Fitting a nanobody to a helical face of an HNH domain-containing protein

The chemical problem at this site was how to cover a patch of aromatic and aliphatic side chains while living with the lysines, arginines and glutamates around it. The target was an HNH domain-containing protein, possibly just one domain of it, and the binder was a nanobody. All structures and binding effects here were predicted by computer, and none came from an experiment.

Target sequence: MGKGIVTDYPEICFICGRPSEAEHHLVFGTAGRELSEKDGLKVPVCNNCHNMGEILMRIHGNPMAERMSKIIGQLAWEKEYALQKADEFARIIDADREEGEVKQIIHKGGRETFRKRYGCSYL

Starting nanobody: QVQLQESGGGLVQAGGSLRLSCVASGRTVEELLMVWFRQAPGKERKFVAAIFDEVIIYAESVKGRFTISRDNAKNTVHLQMNSLKPEDTAVYYCHSYDFDTSEDYWGKGTQVTVSS

Predicted complex (target, then binder):
């Protein structure tokens, strides 16, 4: 199992803090689950918060929680993308640019890259 | 190991256009940060344009006039240069950077000369 990029606490449920029983892939669906696994977009969850608890208190089967799950996945992906790319972009194109300008360019490109990779954007 | 070969340079009148190409081998251009640099006589090499994924960055001096693009089928990166000025006269270099290995490679360069 690959390591997730979202939390440092693999033993506790991301939602409620009780012991973890499963991994929830933040962007799910036909292709999304495989991409989430490759990209580390997964969090530890207990079974109740994942798919076995009350429908209004769990992720799967709860439309609001499902959408929030995908938004969190996208934000984590975009953050990781920017962290991995920003310093090397700045070093390579070192041409009197403001640091903030480079970050905005990478942010816009990262969001579009997510959209192309995942087939849609939740933001 | 990545090898880069530029082409498309030449002599053109101010206001004209040129299209530079950089053909890569050894790796696919989709996997690499691809960059154009240029070096005018007696000056330092300067950034022109870069492309990686959906991130495209231009030097301010060329924004609106130059367009960088990829042709994945031919493993090629292009630099379309429009509205050329004498100040654009330089040797243009193709450069690649691999985020995974931290390796970079350079082409030999292609001369662009813009006459008044």
């Amino acid at each position: 199992m690959g390591k997730g990029i979202v939390t440092d606490y693999p033993e506790i449920c991301f939602i409620c803090g009780r012991p973890s029983e499963a991994e929830h892939h933040l962007v799910f669906g036909t292709a999304g689950r495989e991409l989430s696994e490759k990209d580390g977009l997964k969090v530890p969850v207990c079974n109740n918060c994942h798919n076995m608890g009350e429908i209004l208190m769990r992720i799967h089967g709860n439309p609001m929680a499902e959408r929030m799950s995908k938004i969190i996945g996208q934000l984590a992906w975009e953050k990781e993308y920017a962290l991995q790319k920003a310093d090397e972009f700045a070093r390579i194109i070192d041409a009197d640019r403001e640091e903030g300008e480079v970050k905005q360019i990478i942010h816009k490109g990262g969001r579009e890259t997510f959209r192309k990779r995942y087939g849609c954007s939740y933001l | 190991q990545v090898q880069l070969q530029e082409s498309g340079g030449g002599l053109v009148q101010a206001g004209g256009s040129l299209r530079l190409s950089c053909v890569a081998s050894g790796r696919t251009v989709e996997e690499l940060l691809m960059v154009w640099f240029r070096q005018a006589p007696g000056k330092e090499r300067k950034f022109v344009a870069a492309i990686f994924d959906e991130v495209i960055i231009y030097a301010e001096s060329v924004k609106g006039r130059f367009t960088i693009s990829r042709d994945n089928a031919k493993n090629t990166v292009h630099l379309q240069m429009n509205s050329l000025k004498p100040e654009d006269t330089a040797v243009y270099y193709c450069h690649s950077y691999d985020f995974d290995t931290s390796e970079d490679y350079w082409g030999k360069g292609t001369q662009v000369t813009v006459s008044s």

Numbering runs sequentially along each chain, with no antibody scheme. At the start, the nanobody's CDR2 lay across target Y81, F89, I105 and T113, CDR1 and the framework covered target I92 and I93, and CDR3 met target K85 and E88. Each trial was built on the running best, initially this design, and compared with it.

Trial 1 made the CDR2 swap E54->T, and the target was predicted to find the nanobody a far looser partner. E54 had rested against target E112, T113 and K116, with a backbone hydrogen bond to T113 and a salt bridge to K116. The variant could not be placed reliably. Threonine is short and neutral, so losing the salt bridge was a likely cause.

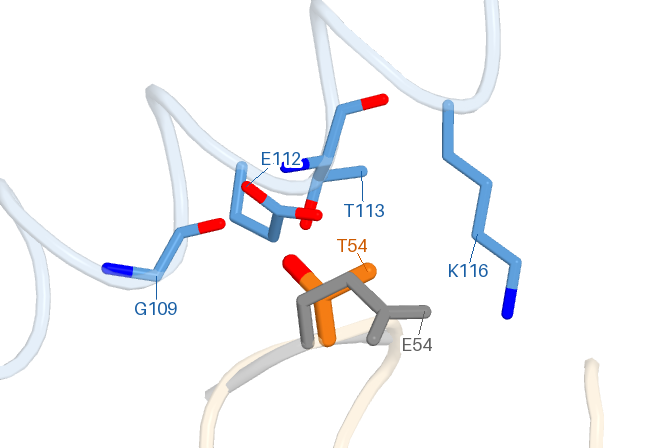
E54->T overlaid on the earlier pose near target E112, T113 and K116, with the old side chain gray, the new one orange and target residues blue. Only one of the repeated predictions is pictured each time, with dashes for its possible hydrogen bonds; the text goes by what most predictions agree on, which may be fewer bonds.

Upon E54->T together with V55->I in trial 2, the modelled complex formed far less readily. V55, also in CDR2, had nestled against target F89, I106 and G109. Again no dependable pose emerged. Since E54->T had been so costly alone, this said little about isoleucine beyond its failure to compensate.

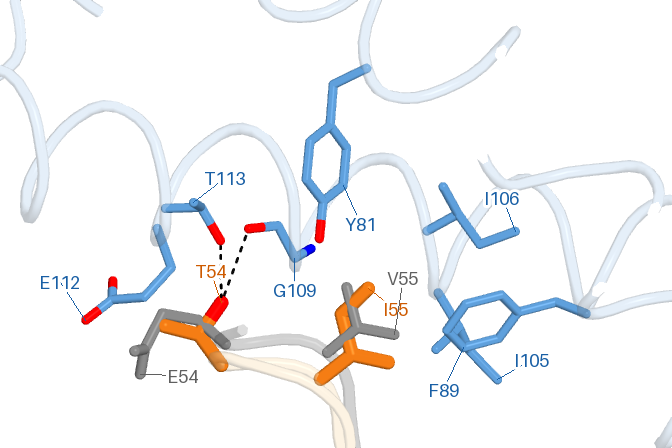
V55->I and E54->T with target F89, I106, G109, E112 and T113.

The Y58->R mutant of trial 3 was expected to bind far less avidly than the running best. This CDR2 position had hydrogen-bonded to target R97 through its backbone, which arginine could in principle also do. The variant's placement was uncertain, but a positive charge beside a target arginine may have been repulsive.

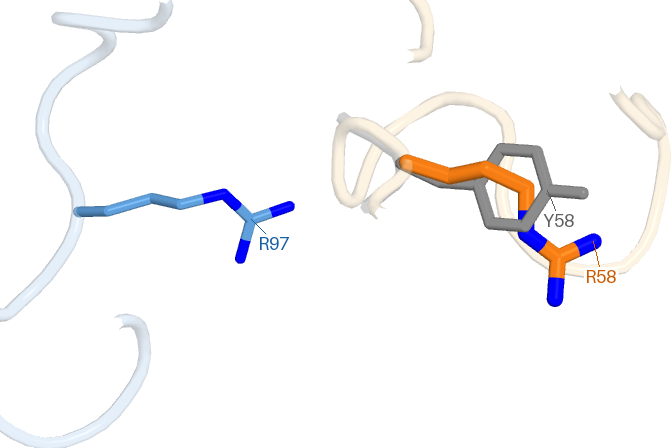
Y58->R overlaid on the earlier pose beside target R97.

Trial 4 was D53->Q in CDR2: predicted binding deteriorated sharply. D53 had hydrogen-bonded to target Y81 and sat against both Y81 and T113. No convincing complex was found with glutamine, which is longer and uncharged and perhaps could not reproduce that close fit.

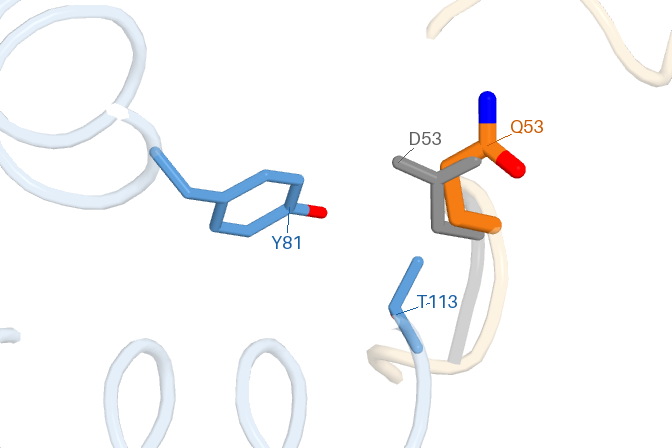
D53->Q overlaid on the earlier pose with target Y81 and T113.

With Y58->K and the CDR3 swap H95->A engineered in for trial 5, the computed partnership was much looser, and no pose could be trusted. H95 had only grazed target I92. Lysine again put a positive charge where Y58 had bonded to target R97, consistent with repulsion, although the two swaps could not be separated.

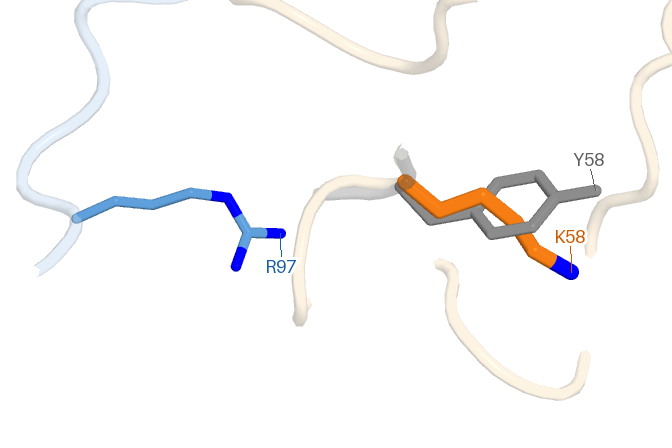
Y58->K overlaid on the earlier pose beside target R97.

Upon D53->S in trial 6, the complex was predicted to form much less readily, and its geometry was left unresolved. Serine can hydrogen-bond, but has less reach than aspartate and no charge. With both a longer and a shorter neutral residue faring badly, the bond to target Y81 seemed to depend on the carboxylate.

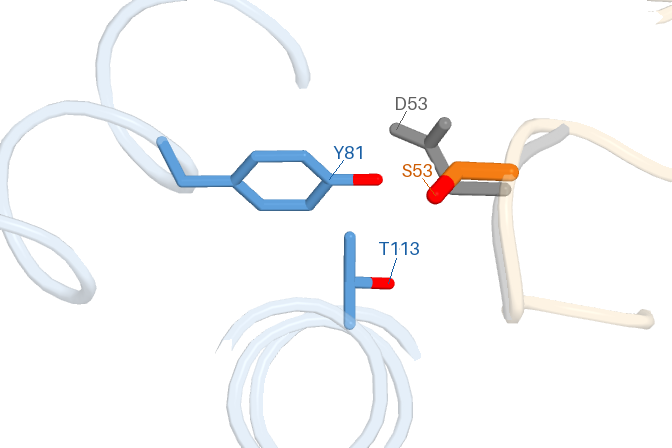
D53->S overlaid on the earlier pose with target Y81 and T113.

Trial 7's mutant, L33->D with D53->T, was expected to bind far less avidly and had no reliable placement. L33 in CDR1 had covered target F89 and I92, where a charge would be expensive to bury. Threonine also removed the carboxylate that had bonded to target Y81, so either swap could have been responsible.

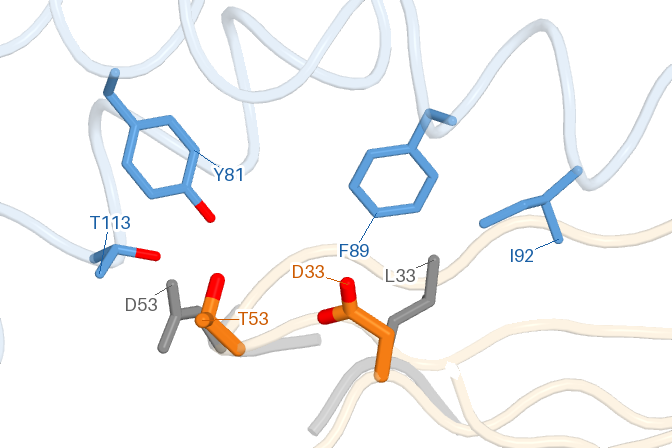
L33->D and D53->T overlaid on the earlier pose with target Y81, F89, I92 and T113.

Trial 8 was F52->W in CDR2: modelled binding fell far below the running best. F52 had lain against target Y81, K85 and F89. Tryptophan kept the aromatic character, yet gave no credible pose, suggesting that its double ring was too large for the space.

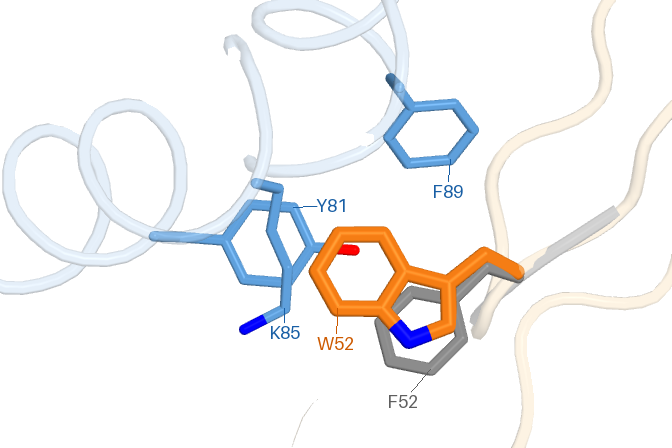
F52->W overlaid on the earlier pose with target Y81, K85 and F89.

Given L33->F and F52->T in trial 9, the target was predicted to find a far looser partner. Both original residues had touched target F89, and the variant could not be positioned with confidence. Crowding at 33 and lost hydrophobic surface at 52 were both plausible, but neither was isolated.

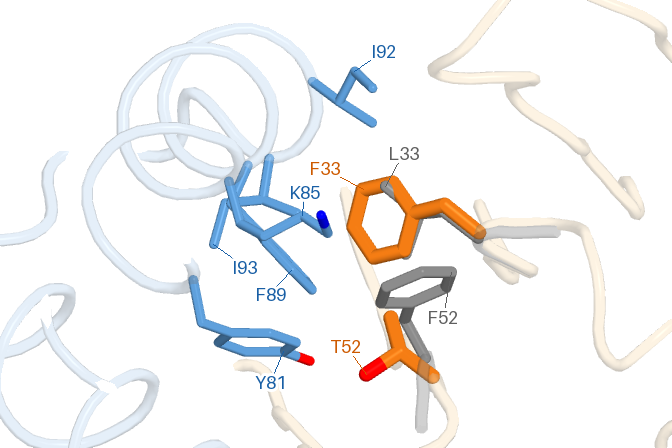
L33->F and F52->T overlaid on the earlier pose with target Y81, K85, F89 and I92.

Upon F52->L in trial 10, the modelled complex formed more readily, and this became the running best. Leucine kept the contacts with target K85 and F89 but gave up Y81. Nanobody V35 now reached target I92, while nanobody Y97 lost I92 and its hydrogen bond to target E88, and nanobody D104 came close to E88's like charge. Those mixed changes did not clearly explain the gain, though a smaller, still hydrophobic residue may have let the surfaces settle together better.

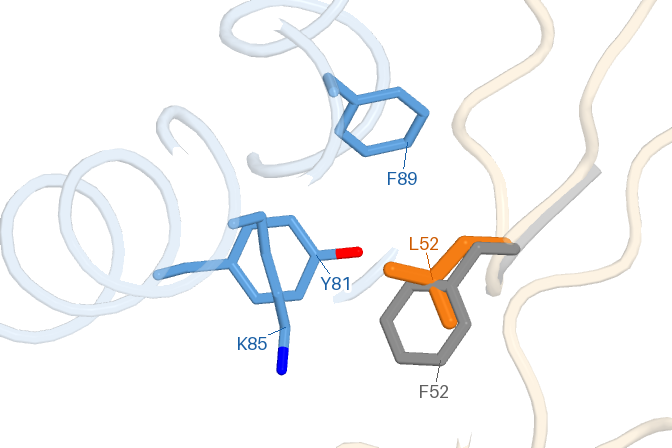
F52->L with target Y81, K85 and F89.

The I56->A mutant of trial 11, built on that L52 design, was expected to bind far less avidly and yielded no trustworthy pose. I56 in CDR2 had merely brushed target I105, too little to account for the loss. Its side chain may instead have supported the loop's shape.

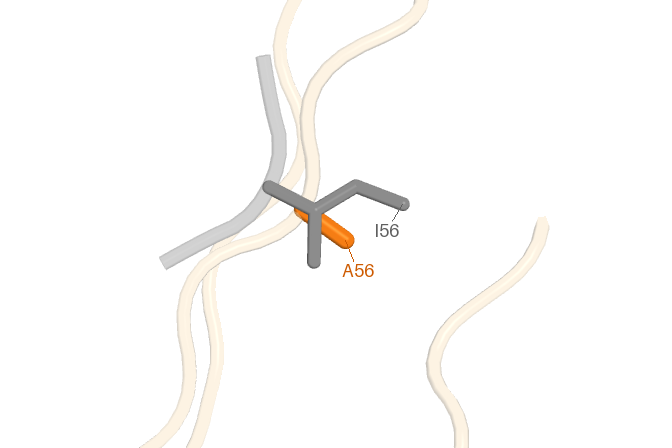
I56->A, with no target residue close enough to be drawn.

Trial 12 was I57->T in CDR2: predicted binding held roughly steady, and the swap was not carried forward. Threonine still touched target F89 and I105, losing I93 but gaining a hydrogen bond to target R97. Elsewhere, nanobody E60 and D104 moved away from like charges, Y97 regained target I92, and V55 lost target Y81. The gains and losses apparently balanced.

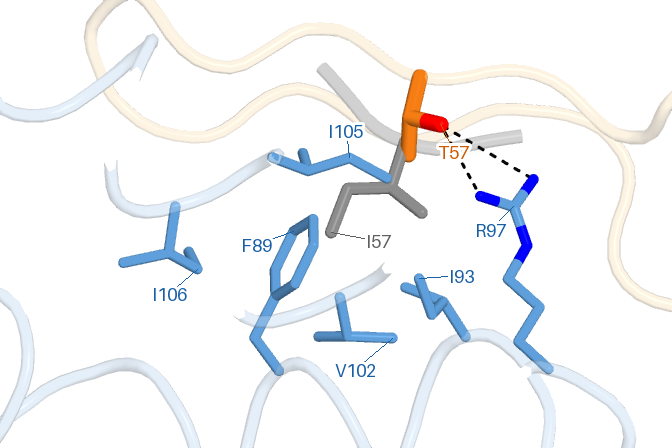
I57->T with target F89, I93, R97 and I105.

With V55->I and the CDR3 swap F99->Y in trial 13, the computed partnership was far looser. Isoleucine touched the same target residues as valine had: Y81, F89, I106 and G109. Tyrosine kept target E88 but lost K85. Nanobody F37 also left target I92, and nanobody Y97 shifted from target E88 to R91. The contacts hinted at a disturbed CDR3, without assigning blame to either swap.

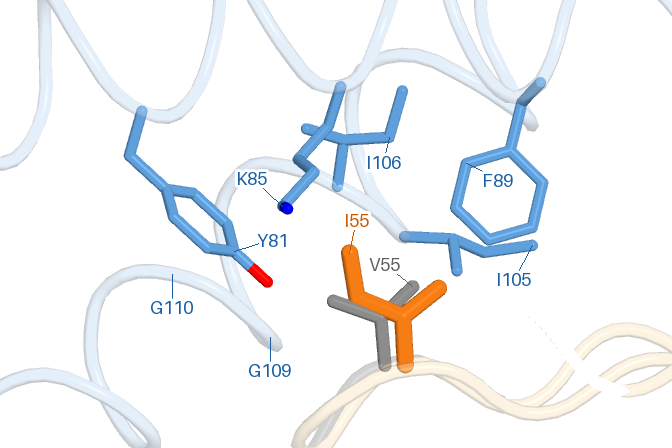
V55->I with target Y81, F89, I106 and G109.

Upon I56->L and Y97->R in trial 14, the complex was predicted to form much less readily. Leucine skimmed target I105 just as isoleucine had. The new CDR3 arginine abandoned target E88 and lay against the like-charged target R91, while nanobody F47 and I57 lost target I93 and V55 lost target I106. Repulsion was a reasonable suspect, though I56->L could have contributed.

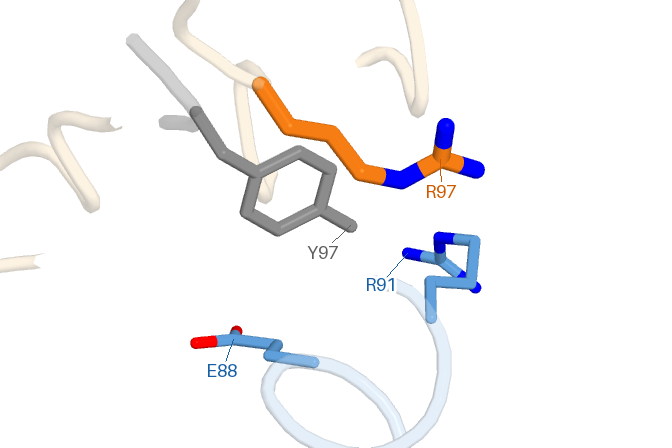
Y97->R with target E88 and R91.

Trial 15's mutant, L33->T with V55->A, was expected to bind far less avidly, and its pose was undetermined. In the running best, L33 had touched target F89, and V55 had touched Y81, F89, I106 and G109. Both swaps removed hydrophobic bulk, probably leaving F89 poorly covered, but their shares were unknown.

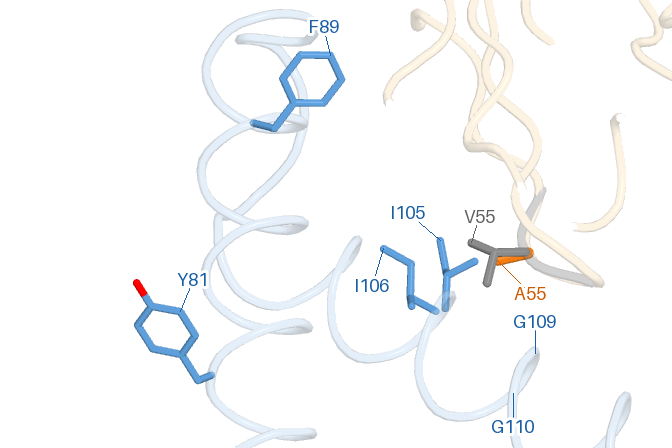
V55->A with target Y81, F89, I106 and G109.

Trial 16 was F99->Y alone: predicted binding deteriorated sharply. As in trial 13, tyrosine touched target E88 but not K85, and nanobody Y97 moved from target E88 to R91. Nanobody D104 drew away from E88, but that did not compensate. The added hydroxyl found no bond to the target, and this swap alone was enough for a large loss.

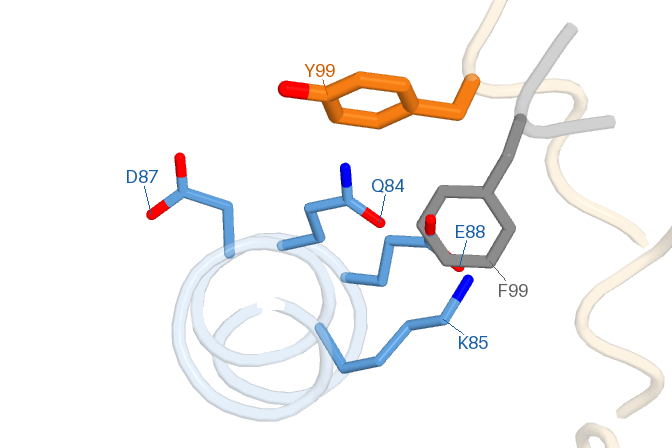
F99->Y with target Q84, K85, D87 and E88.

With F99->Y and D104->Q engineered into CDR3 in trial 17, the target was predicted to find a tighter partner, and this became the running best. Y99 now touched both target K85 and E88 and hydrogen-bonded to the K85 backbone. Q104 replaced an acid near target E88 with a neutral amide that bonded to target R91, as nanobody H95 now also did. Only D104->Q separated this from trial 16, so it reversed the outcome, perhaps by anchoring the loop where tyrosine could use its hydroxyl. It was never tried with F99 retained.

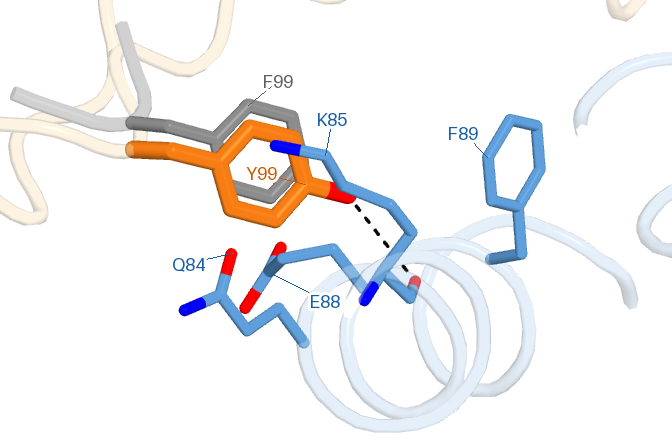
F99->Y with target Q84, K85, E88 and F89.

Upon L52->F in trial 18, the modelled complex formed far less readily than the running best. Phenylalanine kept target K85 and F89 and regained Y81, but the hydrogen bonds from nanobody H95 and Q104 to target R91 disappeared. The larger ring may have shifted the nanobody enough to break them, which agreed with the earlier preference for leucine.

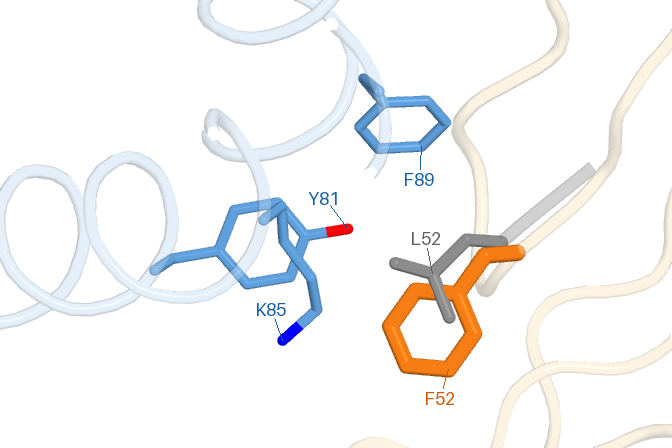
L52->F with target Y81, K85 and F89.

The best design overall came from trial 17 and carried F52->L, F99->Y and D104->Q. It was predicted to bind far better than the start, with moderate confidence in its interface.

Final nanobody: QVQLQESGGGLVQAGGSLRLSCVASGRTVEELLMVWFRQAPGKERKFVAAILDEVIIYAESVKGRFTISRDNAKNTVHLQMNSLKPEDTAVYYCHSYDYDTSEQYWGKGTQVTVSS

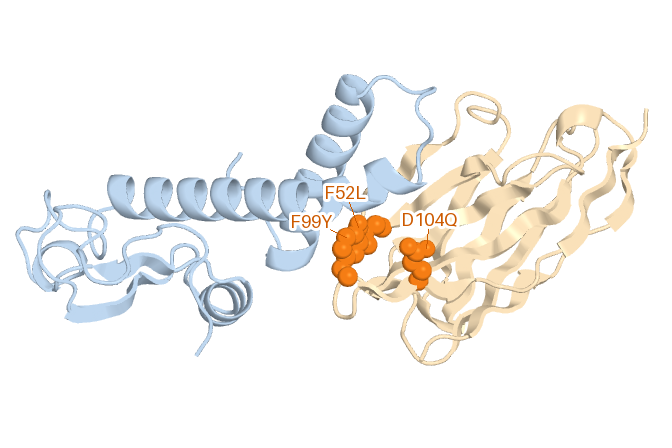
The whole final complex, with the target pale blue, the nanobody pale orange and side chains that differ from the start as orange spheres.

For this target, the predictions favored a close-fitting hydrophobic center, with nanobody L33, V35, F37, F47, L52, V55 and I57 covering target F89, I92, I93 and their neighbors. Position 52 did best with leucine, while 57 tolerated threonine. Around that center they favored aspartate at 53 for target Y81, glutamate at 54 for target K116, and retaining I56 and Y58. In CDR3 they favored Y97 against target E88, H95 and a neutral Q104 bonding to target R91, and tyrosine at 99 only alongside Q104.

The predictions argued against aromatic bulk at 52, neutralizing 53 or 54, and trimming 56 to alanine. With less certainty, because most of the evidence came from paired swaps, they also discouraged polar residues at 33, shrinking 55, and positive charges at nanobody positions 58 and 97, each near a target arginine.